Designing a minibinder against CbiX

The target is CbiX from Clostridia, a protein of cobalamin biosynthesis; the sequence here may be a single domain of it.

Target sequence: MSKALIIISHGSRSQDAVAAFTEIVDLVREKGEFDQVAGAHMEHSKPSIPQAIEQVAQTGAQEIVFVPYFLYEGIHIKEDIPHLLDEISRDYPDIRFKLAKPIGVEPVLAGILVDRAKAVE

The starting binder has 74 residues: GRAEARRVIRENQALLVELRRRLAEVSAQRERDRAGATPVSSEVPVATANEFVSLRYQIATALDAIDEAREVLQ

Here is the predicted structure of the unmutated complex.
Amino acid sequence: MSKALIIISHGSRSQDAVAAFTEIVDLVREKGEFDQVAGAHMEHSKPSIPQAIEQVAQTGAQEIVFVPYFLYEGIHIKEDIPHLLDEISRDYPDIRFKLAKPIGVEPVLAGILVDRAKAVE
Amino acid sequence: GRAEARRVIRENQALLVELRRRLAEVSAQRERDRAGATPVSSEVPVATANEFVSLRYQIATALDAIDEAREVLQ
């Protein structure tokens, strides 16, 4: 069963922010847990979510798992993601779409913050 | 302040009217395309899907802005 992972960003006009997101996507791909790993943006940058879905569909994905890469969201954006994906899934009846929870309260994030605080000279 | 918050609400409410109207048009077009499509796997109209996602994101953003402004008025 061919499985793809699409990591979802808000998007940014900042090239530095897009590059940082791309590095995260590359790190996830390096873990080798999915047949395909792609990033997608809700606005401002490519690929869009529909573009990323089409790209992985063309390579034969049978399942796509979506992970929002957001630390903070307004409730309306957060609640609308399932609806966006449900509508697009109707264009791909042979592919299962699954939505994971966004990044939330994570012990590893606390560790990262402490490490960064300690690195200040 | 409170005057700015009221302005944000009015502006985003007006924007929502137009965004929702356009979303309804795009949604109807997607249903017509789906009803007329024969080869399911040969091509998907990514352009109308892009417009759908963009409109829903803009609607959600406007609603979040309204919620934030209403908290200022409480």

The target's site is largely helical. It includes the acidic residues E54, D80, E87 and D91, the nonpolar residues M42, P50, I77 and L84, and the histidine H76. The binder's first helix faces E87, R90 and D91, while its second runs across the site toward H76. All structures here are modelled and all binding effects are predicted, not measured. Each design is built on the running best and compared with it.

All told, the Y57M/D64S variant is predicted to bind more strongly than the start. Binder M57 keeps the tyrosine's packing against target M42, E43 and I77 but loses its hydrogen bond to H10. Binder D64 hydrogen-bonds to the target backbone from I75 to I77, whereas serine only grazes H76. Lost contacts do not explain a gain, though sparing an aspartate the cost of shedding water may help. This becomes the running best.

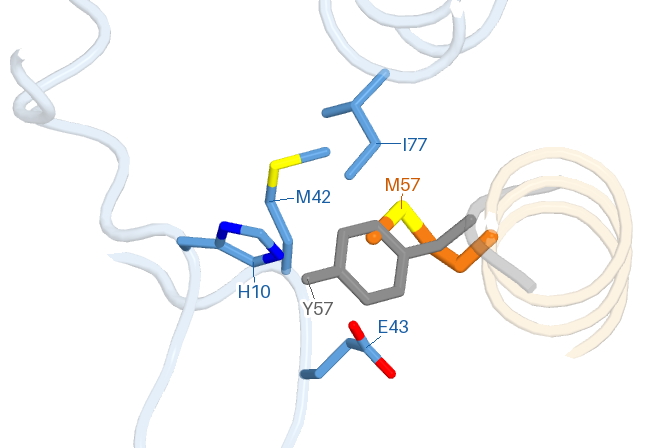
Y57M beside target H10, M42, E43 and I77, with the old side chain gray, the new one orange and target residues blue. Here and below, any dashes link polar atoms that lie close in one sampled model; the text counts only contacts that most of the models share.

R30Y/P45D/F52N is predicted to strongly disfavor complex formation, and no reliable pose emerges. Binder R30 forms salt bridges with target E87 and D91, which tyrosine cannot replace. Asparagine offers target L84 less nonpolar surface than F52 does, and D45 adds an acid near target D91. Any of these could be responsible.

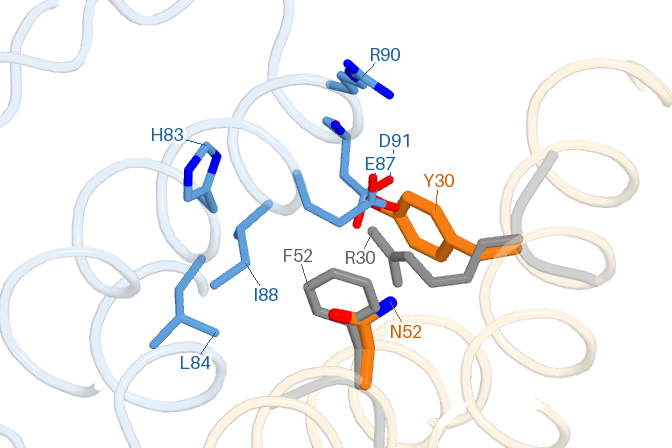
R30Y and F52N overlaid on the earlier pose, near target L84, E87 and D91.

If you make M57F/A60T, predicted binding stays about the same. Binder F57 still meets target M42 and E43 but trades I77 for D80 and L84. T60 gains a hydrogen bond to target D80, while binder D67 loses its bond to H76. The exchanges may cancel, and the running best stands.

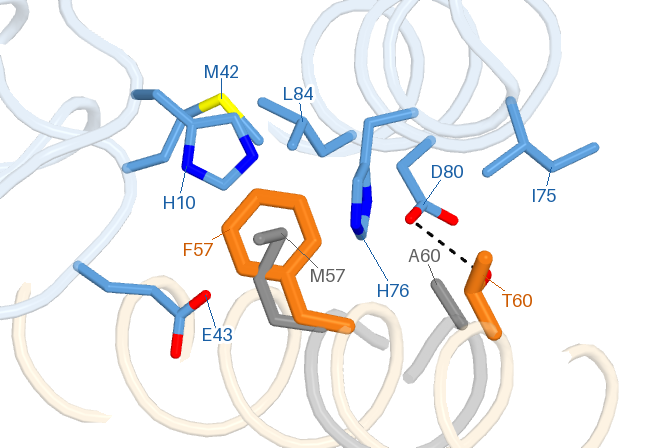
M57F and A60T among target M42, E43, H76, D80 and L84.

The R30K/V46Y/R56W variant is expected to bind far more weakly, with no dependable placement. Lysine keeps the charge of binder R30 but lacks its broad hydrogen-bonding tip. Tryptophan cannot reproduce the salt bridge from binder R56 to target D80, and tyrosine may crowd target P50, Q51 and E54, where V46 sits.

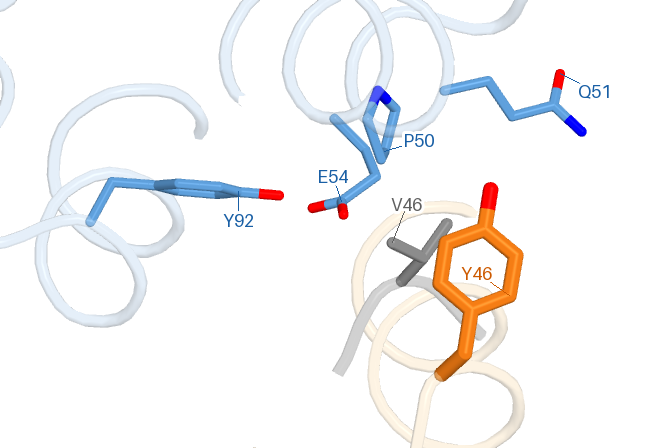
V46Y next to target P50, Q51 and E54.

R30H/R34V/R56K likely disfavors complex formation by a wide margin, and the model cannot settle on a pose. Binder R34, like R30, pairs with target E87 and D91. Valine and a mostly neutral histidine would leave those acids without partners, which lysine at 56 is poorly placed to remedy.

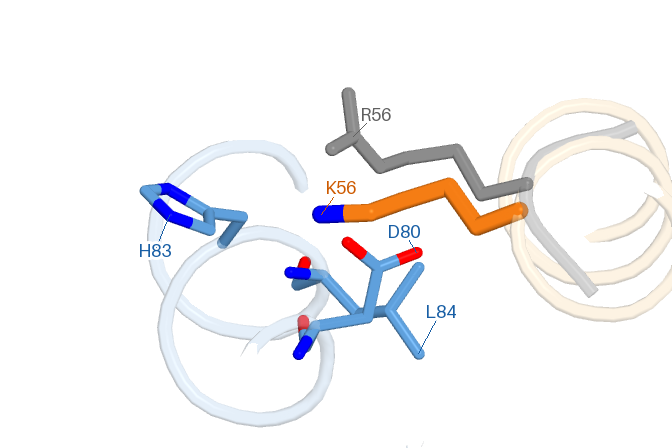
R56K overlaid on the earlier pose, near target D80, H83 and L84.

With R30H/P45R/A49Y, predicted binding drops sharply and the pose is uncertain. The salt bridges of binder R30 are given up again, and a large ring replaces the small A49 against target P50. Arginine replaces a proline that only brushes target D91, but its own effect cannot be separated out.

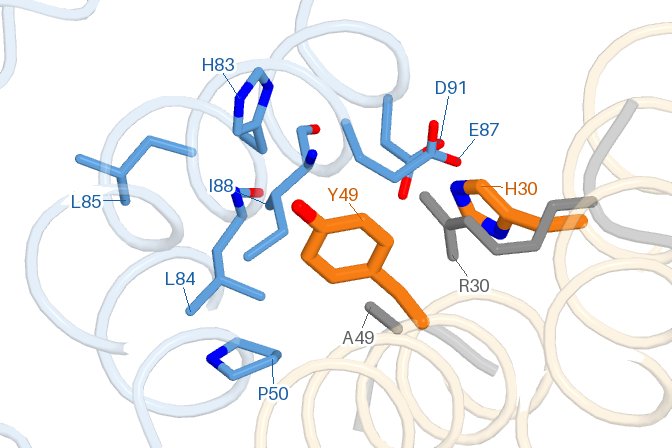
A49Y and R30H overlaid on the earlier pose, near target P50, L84, E87 and D91.

Overall, the E31Y/F52N/V53T variant is computed to bind much more weakly, without a trustworthy pose. Binder F52 and V53 both cover target L84, and more polar replacements with no added reach may cover it poorly. Tyrosine also removes the acid at binder 31, which in the starting design pairs with target R90 but lies near the like-charged E87.

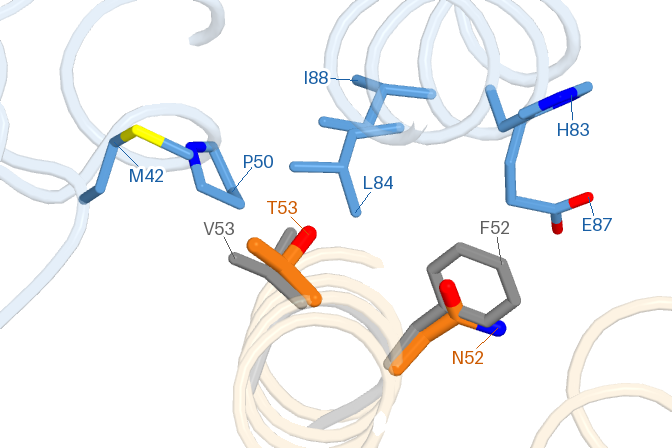
V53T and F52N overlaid on the earlier pose, near target P50, L84 and E87.

R34Q/M57R is expected to weigh heavily against complex formation, and no clear pose is found. Glutamine lacks the charge that binder R34 offers target E87 and D91. Arginine at 57 would bring a charge against the nonpolar M42 and I77, perhaps at a cost that nearby E43 cannot repay.

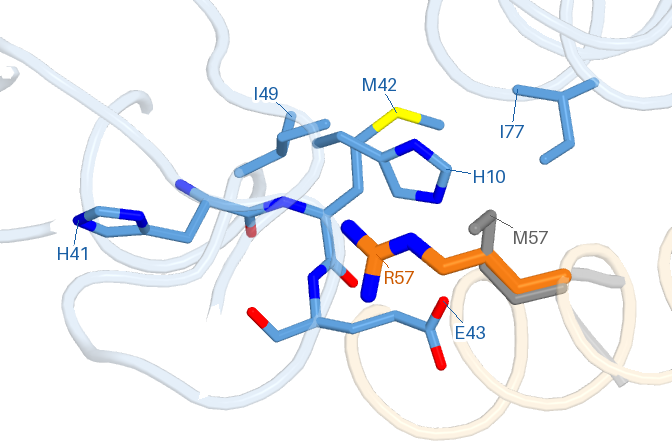
M57R overlaid on the earlier pose, near target M42, E43 and I77.

If you make P45R/F52Y/V53Q, predicted binding goes up. Binder R45 forms a salt bridge with target E54 and rests against D91, where proline offered little. Y52 preserves the aromatic packing on target L84 and E87. Q53 keeps contact with L84 and reaches farther than valine, packing against M42 and hydrogen-bonding to the backbone of H41, M42 and I49. The new polar contacts plausibly explain the gain, though none is isolated. All three substitutions enter the running best.

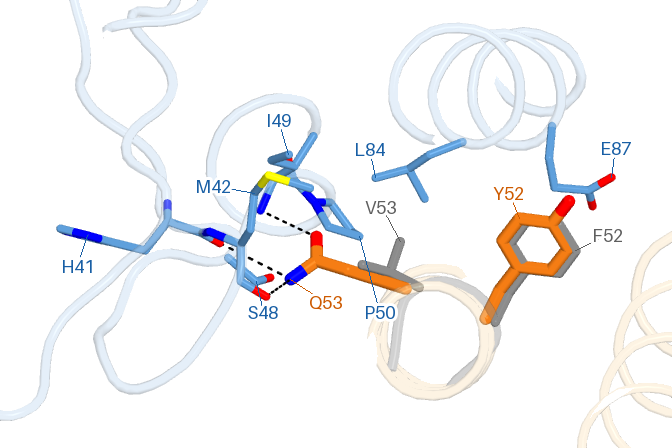
V53Q and F52Y with target H41, M42, I49, L84 and E87.

The R34P/A49I/Q53E variant is predicted to bind far more weakly and has no reliable pose. Proline removes the salt bridges of binder R34 and tends to break helices, while isoleucine adds bulk against target P50. Glutamate has the shape of Q53 but cannot donate hydrogen bonds to backbone carbonyls.

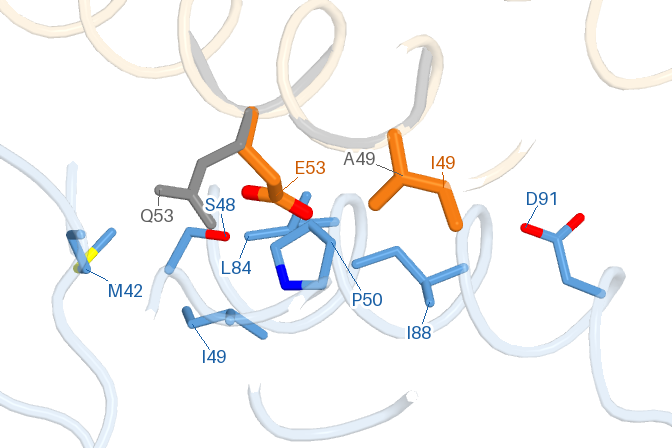
Q53E and A49I overlaid on the earlier pose, near target M42, I49, P50 and L84.

R45E/Y52H likely makes complex formation much less favorable, leaving the binder's placement unresolved. Reversing the charge at binder 45 would turn attraction to target E54 into repulsion, with D91 also close. Histidine gives target L84 a smaller, more polar ring to lean on.

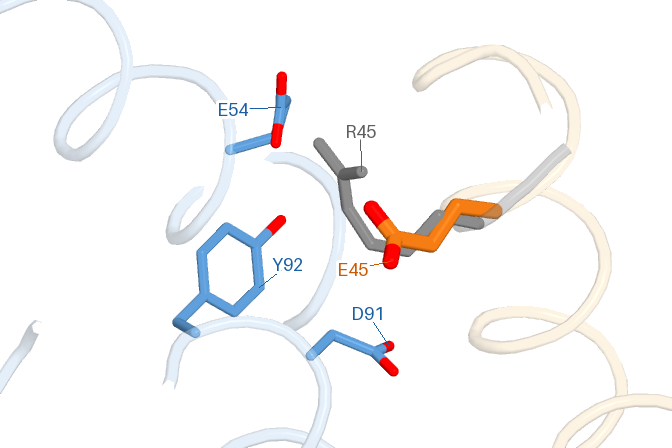
R45E near target E54, D91 and Y92.

Make V46L/A60S, and computed binding stays roughly put. Binder L46 retains target P50 and E54 but loses Q51. S60 keeps H76 and exchanges packing on I77 for a hydrogen bond to D80. As with threonine earlier, that bond comes with no net gain, and the running best is unchanged.

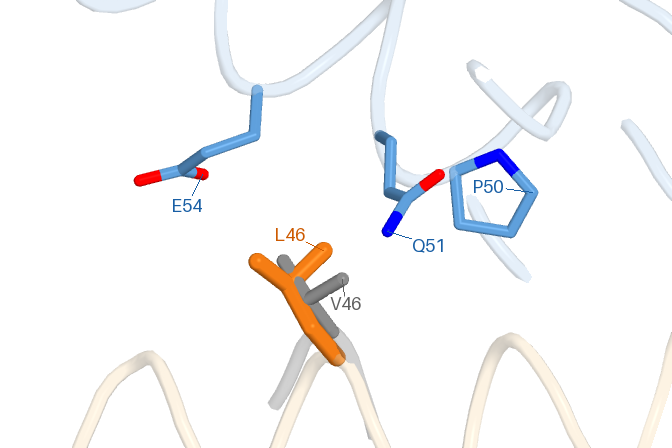
V46L beside target P50, Q51 and E54.

All told, the N50L/Y52I/Q53L variant is predicted to bind much more weakly. The binder adopts a different pose, in which L50 meets target P50 and L84, L53 meets M42, I77 and D80, and I52 scarcely reaches D80. Leucines cannot make the hydrogen bonds from binder N50 to target S48 or from Q53 to the backbone, which may help set the helix's position.

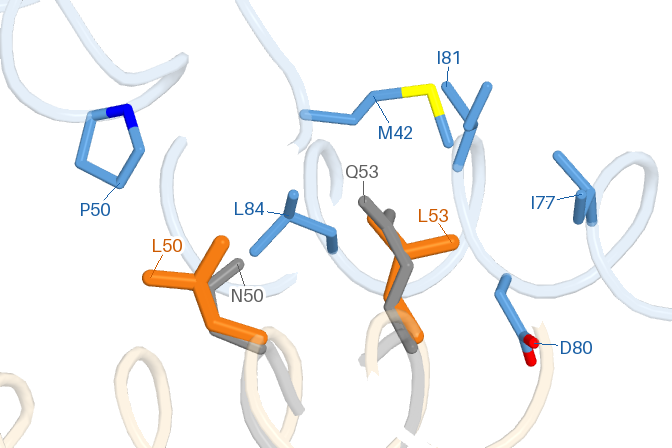
Q53L and N50L near target M42, P50, I77 and L84, with the old binder overlaid on the new pose.

R30Y/R34Q/R45K is modelled as strongly disfavoring the complex, and no convincing pose appears. Both binder arginines that pair with target E87 and D91 become neutral. Lysine at 45 could still pair with target E54, so the losses on the first helix are the likelier cause.

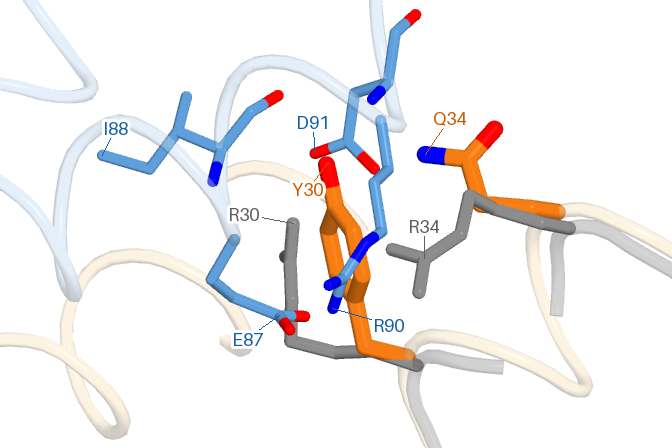
R30Y and R34Q overlaid on the earlier pose, near target E87, R90 and D91.

If you make R30A/R45L/S64G, predicted binding falls steeply. Binder A30 and L45 only skim target E87 and D91, respectively, and the salt bridges of both arginines are gone. Glycine grazes target H76 as serine does, though it may also loosen the helix.

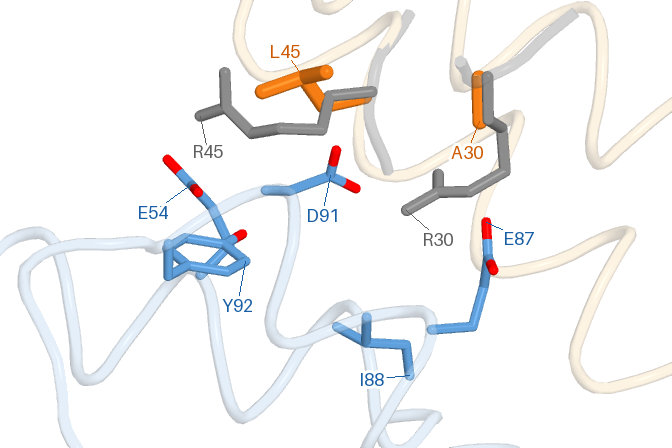
R30A and R45L near target E54, E87 and D91.

On balance, the S42D/M57L variant is expected to bind about as well as the running best, which stays in place. Binder L57 covers target M42, E43 and I77 just as methionine does. D42 puts a like charge near target E54, where serine makes little contact, with no evident net penalty.

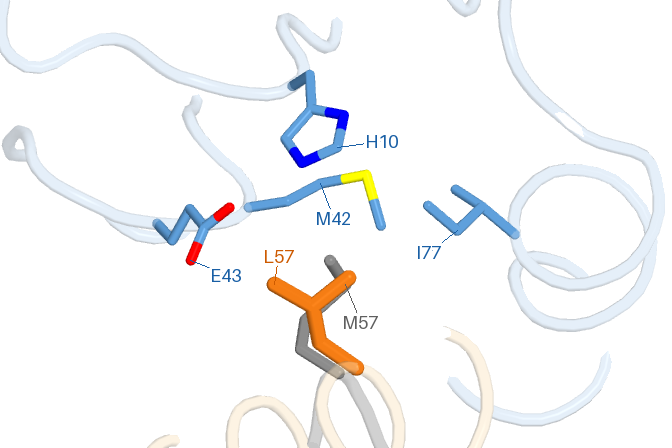
M57L beside target H10, M42, E43 and I77.

R34Y/M57Y/D67T likely disfavors complex formation. Binder Y34 still lies against target R90 and hydrogen-bonds to D91, but the salt bridges from this position are lost. Y57 packs against the same residues as methionine, without the starting design's bond to target H10, and T67 keeps the bond to H76. The missing charge at 34 is a plausible cause, though the tyrosine at 57 may contribute.

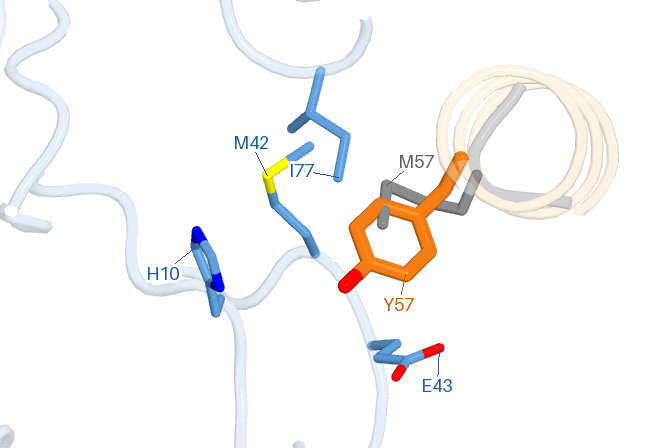
M57Y beside target H10, M42, E43 and I77.

With R30Q/R45F, predicted binding goes far down. Binder Q30 still rests on target E87, and F45 lies against D91 and Y92, but neither can form a salt bridge. Binder E31 pairs with target R90 while also approaching E87. Packing alone apparently cannot replace charge among these acids.

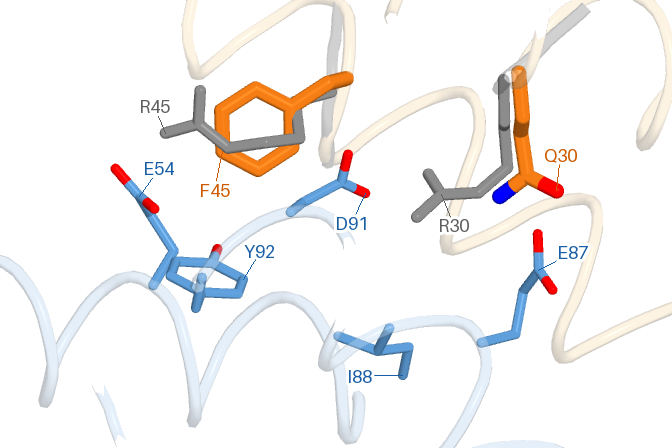
R45F and R30Q near target E54, E87, D91 and Y92.

The best design overall carries P45R/F52Y/V53Q/Y57M/D64S. It has a confidently modelled interface and is predicted to bind far better than the start.

Final sequence: GRAEARRVIRENQALLVELRRRLAEVSAQRERDRAGATPVSSEVRVATANEYQSLRMQIATALSAIDEAREVLQ

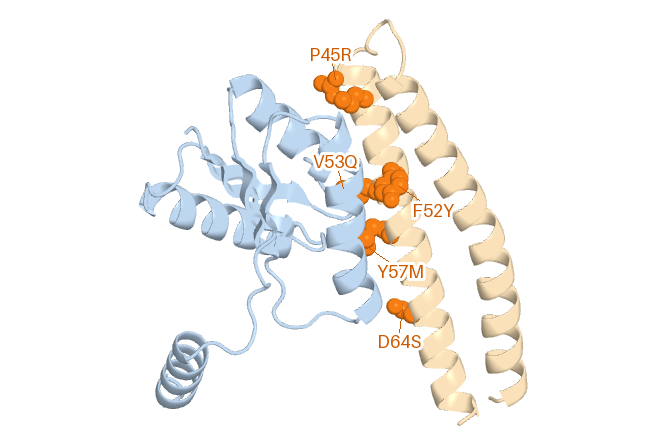
The final complex, with the target pale blue, the binder pale orange and side chains that differ from the start as orange spheres.

The predictions favor a binder that answers this target's acids with arginines: R30 and R34 for target E87 and D91, R45 for E54, and R56 for D80. Every design that replaces one of them fares worse, although always alongside other substitutions. In the middle of the site, they favor a large aromatic at binder 52 over target L84, glutamine at 53 to bond with the target backbone, and N50 beside target S48. Binder 57 appears to suit an uncharged, nonpolar side chain against target M42 and I77, with methionine, leucine and phenylalanine all tolerated. Modest changes at 46 and 60 seem acceptable, and serine serves at 64.

The predictions argue against removing or reversing those positive charges, against smaller side chains at binder 52, and against an acid or leucine at 53. Added bulk at 49 and arginine at 57 are also suspect, though each appears only in designs that also lose an interface arginine.